Researcher: The target is a DUF6950 family protein from Azorhizobium sp. AG788: MAEVSDIAGYMQAAATKRFAWGARFSGSQDCCTFAWDWVALRTGVDAMADLRGRYGDMQEALSLLRANGCETLSEAVRQGAARAGLVETAQPRLGDIGLVAMDMEDGRLGAEVLCVRLSTAWAAPTVRGVAETRAPASICWRVP

The starting nanobody is: EVQLVESGGGLVQAGGSLRLSCVASGIILGDNFMAWYRQPPGNERDWVATIFGDLIGYADSVKGRFTVSRDNAKNTLYLQMNSLEPEDTATYYCWDLYNRIWGQGTLVTVSS

Modelled complex:
């Protein structure tokens, strides 16, 4: 189970990164690598291993998911969670991951975003850093 | 280009210690997301530890015995291995997440 200092340190590191689809630059992250890098730090399994650096926008990301047999982000996350040995939970704790519906600055409403659990909120990356939401997650996984 | 080179492996008796080094060239390690893996003879690679900035994760099998550290002045990642057991026998690799580059590995043999 993650400690408050581990999460705070991760959020500080994430807040200094630039947003870039595919995390294709040193010091960059996107909405998926934000959460999956946390999981890789805790488990050693990089769910983004086959995707990292291979897409530069959302359309390319969706095309790669479909090529890997996933029609939705939820399907891809379930596969990544299973590969990392994560178990679903109805009671998320600090450091867990979850899918949260968020309104995006690019006009997409209710888009699913893979987030990391804070004490009372979910953290997600934005172009300006890391944002928090108290919206509930539809699915959560325990991160050890 | 970008290259990771492990060293420090060798033969050691159970209970002993070794320190492995992973020297990077072509990049500055800095806060890079790095990891150590090991491959026991005839088996798949197993995760050992991950480091990202000041944050470190360890596999349960090595927690308390192995320590990861980084020396940015030498552009080097270290794995200090203490209380070695025969089950720790493996080729140890370092890995850079962003560049998706593996080192060549260094063999550690722990005799009973």
């Amino acid at each position: 189970m993650a400690e408050v200092s581990d999460i705070a340190g991760y959020m500080q590191a994430a807040a200094t990164k630039r947003f870039a689809w595919g995390a294709r630059f040193s010091g960059s992250q996107d909405c998926c690598t934000f959460a999956w890098d946390w999981v890789a730090l805790r488990t050693g399994v990089d769910a983004m291993a086959d995707l990292r650096g291979r897409y530069g926008d959302m359309q390319e990301a969706l095309s790669l998911l479909r090529a890997n047999g996933c029609e939705t982000l939820s399907e891809a996350v379930r596969q990544g969670a299973a590969r990392a040995g994560l178990v679903e939970t109805a009671q998320p704790r600090l450091g867990d991951i979850g899918l949260v519906a968020m309104d995006m600055e690019d006009g997409r409403l209710g888009a699913e975003v893979l987030c990391v659990r804070l004490s009372t909120a979910w953290a997600a990356p934005t172009v300006r850093g890391v944002a928090e939401t108290r919206a509930p997650a539809s699915i959560c996984w325990r991160v050890p | 280009e970008v290259q990771l080179v492990e060293s420090g492996g060798g033969l050691v008796q159970a209970g002993g210690s070794l320190r492995l080094s992973c020297v990077a060239s072509g990049i500055i390690l800095g806060d890079n997301f790095m990891a150590w893996y090991r491959q026991p003879p005839g088996n798949e690679r197993d995760w050992v530890a991950t480091i990202f900035g000041d944050l470190i994760g360890y596999a349960d099998s090595v927690k308390g015995r192995f320590t990861v550290s980084r020396d940015n002045a030498k552009n080097t990642l270290y794995l200090q291995m203490n209380s070695l057991e025969p089950e720790d026998t493996a080729t140890y690799y370092c890995w850079d997440l962003y560049n998706r580059i593996w080192g060549q590995g260094t063999l550690v043999t722990v005799s009973s």

How does it sit, numbering sequentially along each chain?

Modeller: All structures and binding effects here are computed, not measured. Binder F33 in CDR1 and T50, F52 and L55 in CDR2 cover a helical surface around target Y10 and L41. Framework W47 lies against target R42, T43 and G44, and framework Y37 hydrogen-bonds to that glycine's backbone. CDR3 reaches the target loops around R24 and R52.

Researcher: Binder L97 touches target D46 and R52, while binder Y98 lies along target R24, F25 and S26, hydrogen-bonding to their backbone. What does L97T/Y98A do?

Modeller: Predicted affinity falls sharply, and no reliable pose emerges. Losing the tyrosine's ring and hydroxyl may contribute, but this candidate cannot separate the mutations.

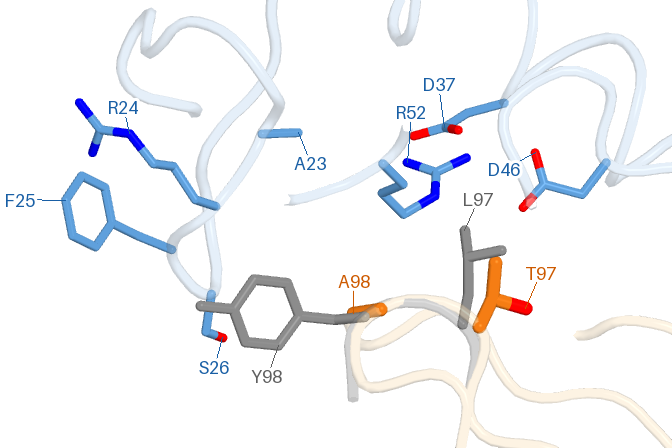
L97T/Y98A overlaid on the earlier pose, with old side chains gray, new ones orange and target residues, including R24, F25 and R52, blue. The close-ups each come from a single predicted structure, whose polar contacts are dashed; the text counts only contacts that most of the models share.

Researcher: Binder F33 rests on target D37, A40 and L41, and binder T50 on that same leucine. What about F33Y/T50Y?

Modeller: The pair is predicted to weaken binding greatly, leaving the placement uncertain. Added bulk may crowd the helix, though either mutation could be responsible.

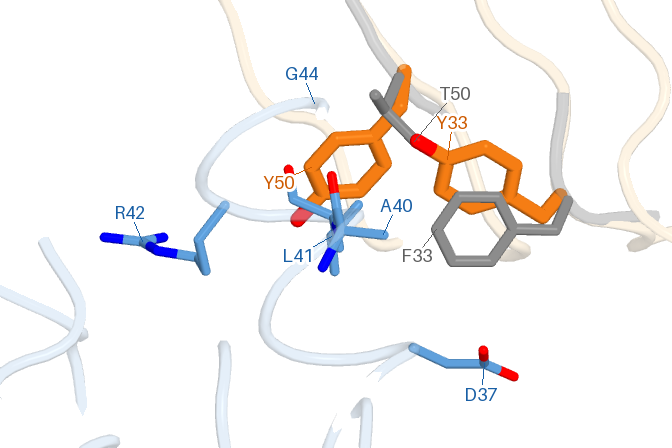
F33Y/T50Y overlaid on the earlier pose beside target D37, A40 and L41.

Researcher: And L97I, changing the leucine against target D46 and R52?

Modeller: It is expected to hurt. Isoleucine keeps target R52 but loses D46, and binder W47 leaves target R42. Branching close to the backbone may fit poorly here.

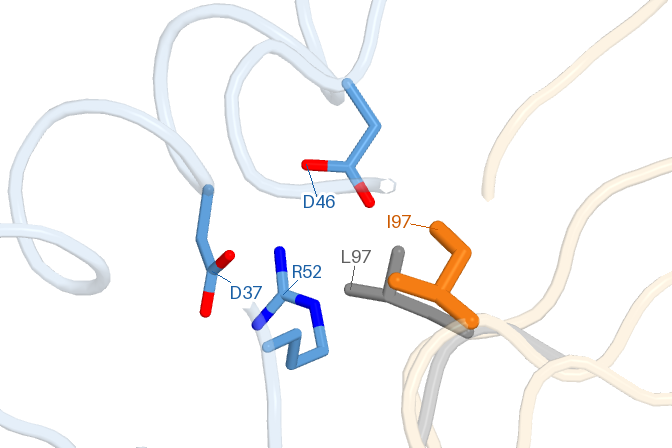
L97I with target D37, D46 and R52.

Researcher: What if Y98R replaces the tyrosine along target R24, F25 and S26?

Modeller: That candidate is predicted to bind far more weakly, with no dependable pose. Arginine offers hydrogen bonds but probably cannot reproduce the ring's packing.

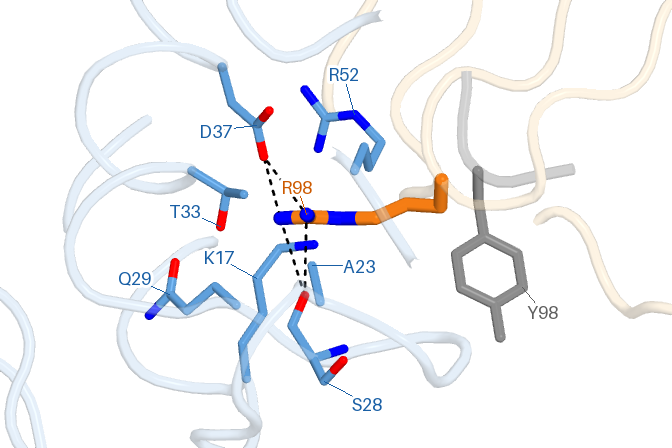
Y98R with target A23, D37 and R52.

Researcher: Binder L55 nestles against target D6, G9, Y10 and L41. How does L55Y fare?

Modeller: Predicted affinity drops steeply. The new contacts are uncertain, but tyrosine may be too large for this spot on the helices.

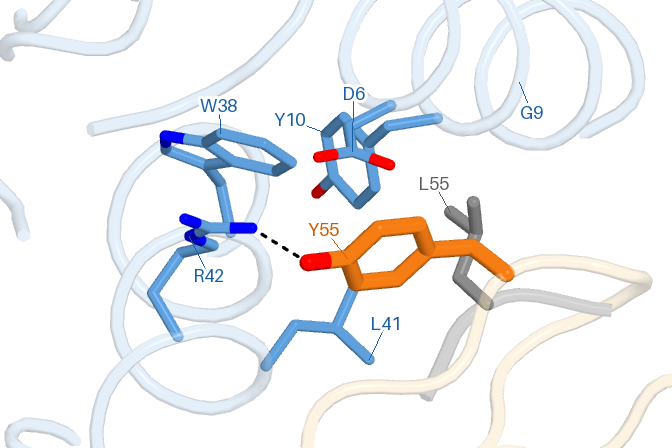
L55Y with target D6, G9, Y10 and L41.

Researcher: Back at the leucine touching target D46 and R52, what does L97V do?

Modeller: It is predicted to weaken binding, and its pose is unresolved. Valine branches early like isoleucine, suggesting the same shape problem.

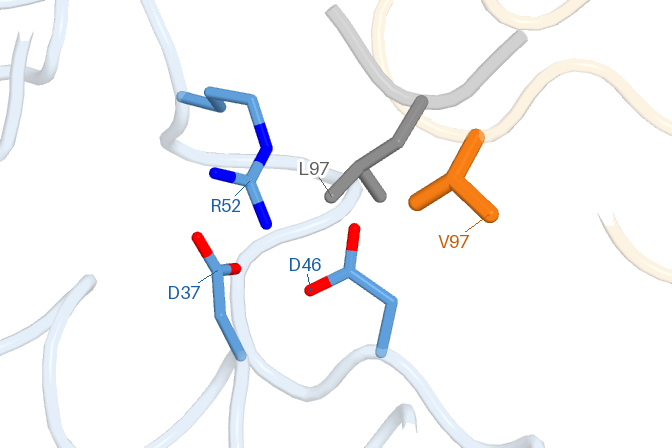
L97V with target D37, D46 and R52.

Researcher: And F33M, replacing the ring on target D37, A40 and L41?

Modeller: Predicted affinity rises, making this the best design so far. Methionine keeps only target D37. Binder R100 gains a hydrogen bond to the backbone of target A49, while binder Y98 stops packing against target S26. A flexible side chain may let neighbouring loops settle differently.

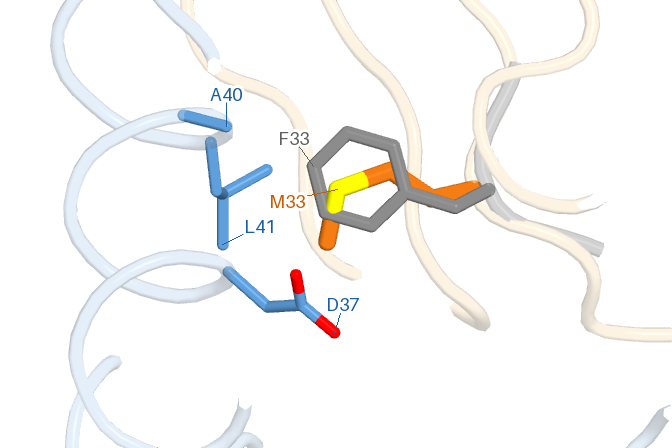
F33M with target D37, A40 and L41.

Researcher: With F33M carried forward, binder G57 just grazes target L41. What about G57D?

Modeller: This mutation is expected to hurt. Aspartate contacts target L41 and forms a salt bridge with target R42, but binder R100 loses its bond to target A49. The charge pairing may not repay the loss of glycine's compactness or backbone freedom.

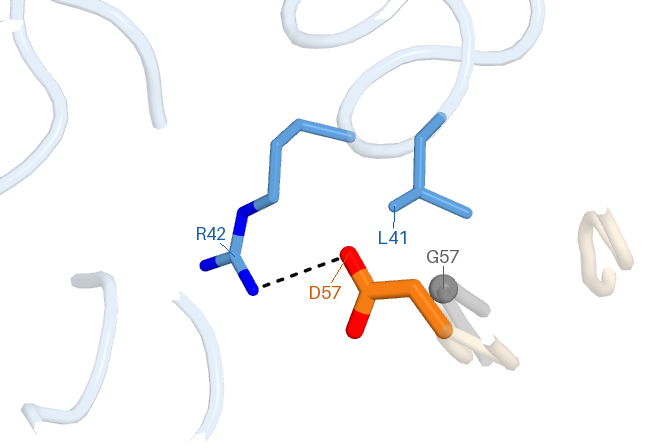
G57D with target L41 and R42.

Researcher: Binder I56 also only brushes target L41. What follows from I56T?

Modeller: The candidate is predicted to bind more tightly, so I56T stays. Threonine is just as peripheral, and binder F52 loses target K17. The contacts do not explain the gain.

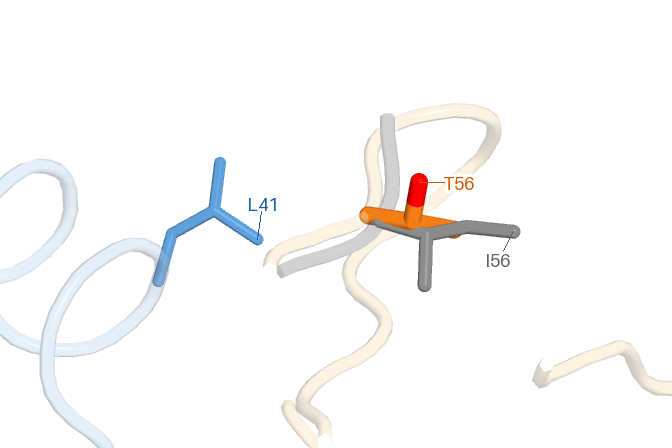
I56T with target L41.

Researcher: What about G57Q, at the glycine skimming target L41?

Modeller: Predicted affinity falls a long way. Glutamine lies against target L41 and R42, binder N32 bonds to target S26, and binder F52 gains target A13 and K17. However, binder R100 loses its packing with target A49 and its salt bridge to D50. Accommodating a side chain here may disturb CDR3.

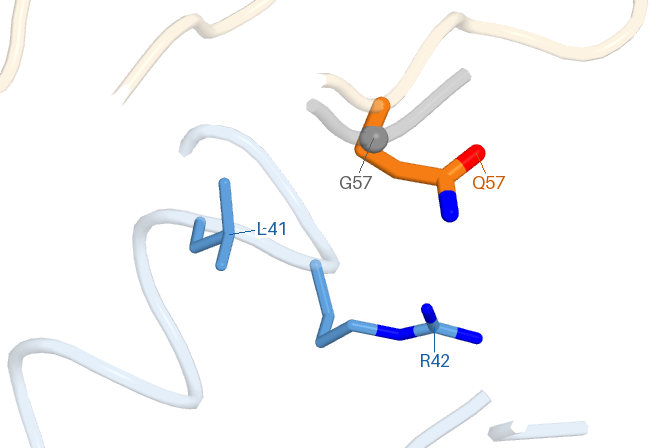
G57Q with target L41 and R42.

Researcher: In the best design so far, binder Y98 hydrogen-bonds to target D37 and leans on R52. What does Y98A do alone?

Modeller: It is predicted to weaken binding severely. Alanine makes no lasting target contact, and binder F52 loses target Y10, although binder L55 gains target A13. A methyl group seems too short to replace the ring.

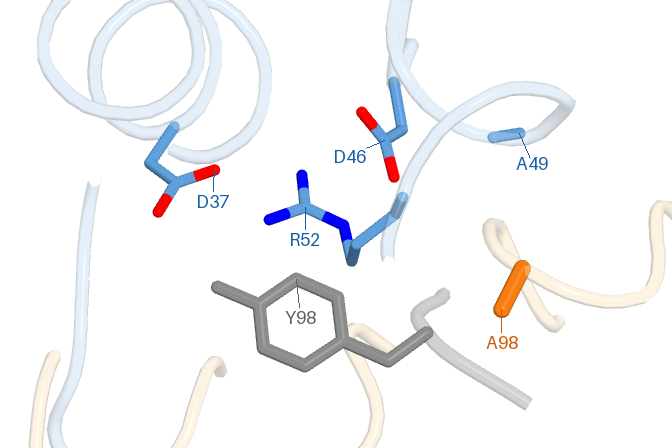
Y98A with target D37, D46 and R52.

Researcher: And T50D, where the threonine meets target L41?

Modeller: Much weaker binding is predicted, without a trustworthy pose. Burying a charge beside leucine is probably costly.

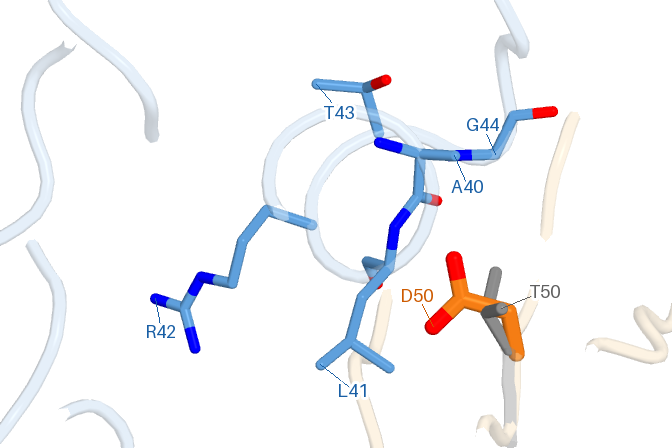
T50D overlaid on the earlier pose near target A40, L41 and R42.

Researcher: Binder D31 has only glancing contact with target S26, as binder L97 now has with target A40, G44 and D46. What about D31E/L97Q?

Modeller: Predicted affinity rises, and both join F33M/I56T. The pose shifts, putting binder E31 against target F25 and binder Q97 against target D46. Binder N32 hydrogen-bonds to target R24, binder M33 trades target D37 for D46, and binder F52 trades target Y10 for F25. Binder L55 lets go of target G9. The new arrangement may suit the target's loops better, but neither mutation can be credited alone.

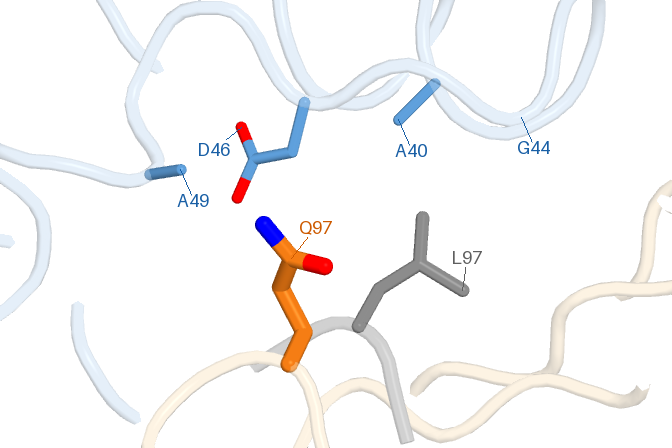
L97Q with target A40, G44 and D46.

Researcher: Binder G57 still scarcely reaches target L41. How does G57S fare?

Modeller: It is expected to hurt badly. Serine hydrogen-bonds to that leucine's backbone, but the pose moves. Binder E31, N32 and M33 lose target F25, R24 and D46 respectively, although N32 and M33 find other partners. Even a small side chain here apparently upsets the wider fit.

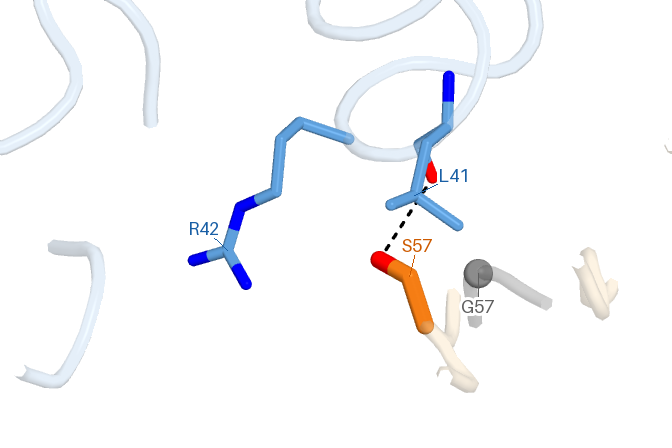
G57S with target L41 and R42.

Researcher: Binder Y98 now lies against target R24 and R54. What does Y98R do in this setting?

Modeller: Predicted affinity falls heavily. The arginine sits by target F25 and S26 in a shifted pose, and those same CDR1 contacts disappear despite gains elsewhere. Repulsion from the target's arginines may add to the cost of losing the ring.

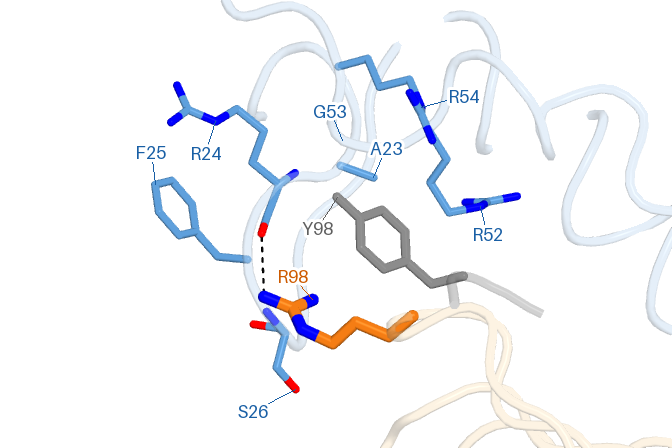
Y98R with target R24, F25, S26 and R54.

Researcher: Binder G30 has no consistent target contact. What about G30S?

Modeller: It is predicted to strengthen binding and is kept. Serine hydrogen-bonds to target S26 through its own backbone, so the benefit may come from shaping CDR1 rather than from a hydroxyl contact.

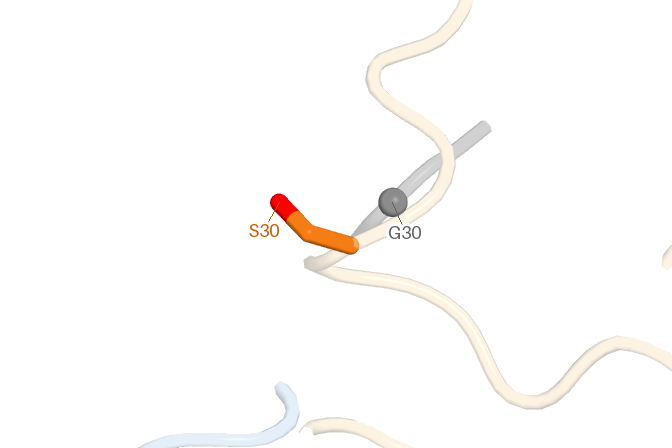
G30S, with no target residue close enough to be drawn.

Researcher: Binder L55 now rests on target Y10, A13 and L41. What does L55Y do here?

Modeller: The candidate is predicted to bind much more weakly. Tyrosine keeps those partners, adds target K17 and hydrogen-bonds to the backbone of target A14. These contacts do not explain the drop, though the larger ring may strain the fit.

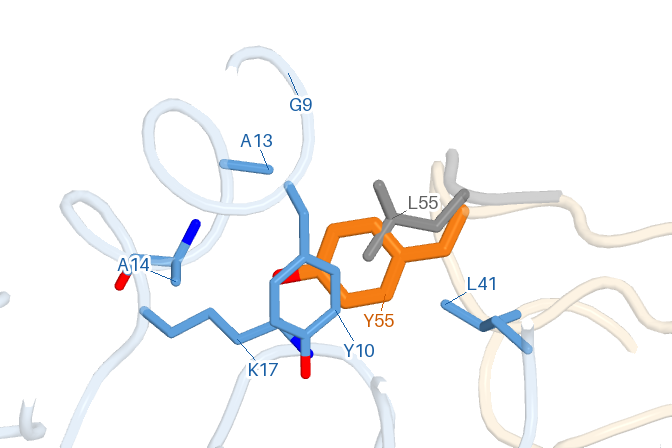
L55Y with target Y10, A13, A14, K17 and L41.

Researcher: Which design comes out best overall?

Modeller: The one carrying G30S/D31E/F33M/I56T/L97Q, which has a confidently modelled interface and is predicted to bind far more tightly than the start: EVQLVESGGGLVQAGGSLRLSCVASGIILSENMMAWYRQPPGNERDWVATIFGDLTGYADSVKGRFTVSRDNAKNTLYLQMNSLEPEDTATYYCWDQYNRIWGQGTLVTVSS

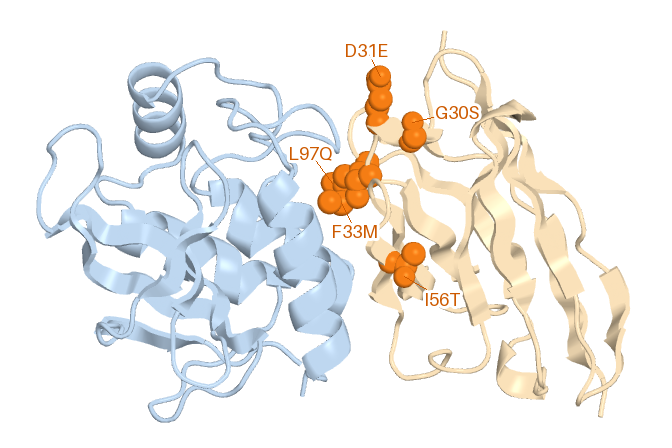
The final complex, with the target pale blue, the binder pale orange and side chains that differ from the start as orange spheres.

Researcher: What does this target want from a binder?

Modeller: On the helical surface around target L41, the predictions favor modest, uncharged side chains at binder T50 and L55, with glycine at 57. The aromatic framework residues W47 and Y37 supply packing and a hydrogen bond around target G44. Threonine is preferred at binder 56, for unclear reasons.

At the target loop from R24 to S26, they favor hydrogen bonds from binder S30, E31 and N32, beside the ring of binder F52. Flexible binder M33 and Q97 meet target D46, though E31 and Q97 are supported only as a pair. Binder Y98 supplies an aromatic ring against target R24 and R54, and binder R100 a positive charge for target D50.

In the binder, the predictions argue against alanine or arginine at 98, tyrosine at 55, aspartate at 50, isoleucine or valine at 97, and aspartate, glutamine or serine at 57, even where the replacement adds local contacts.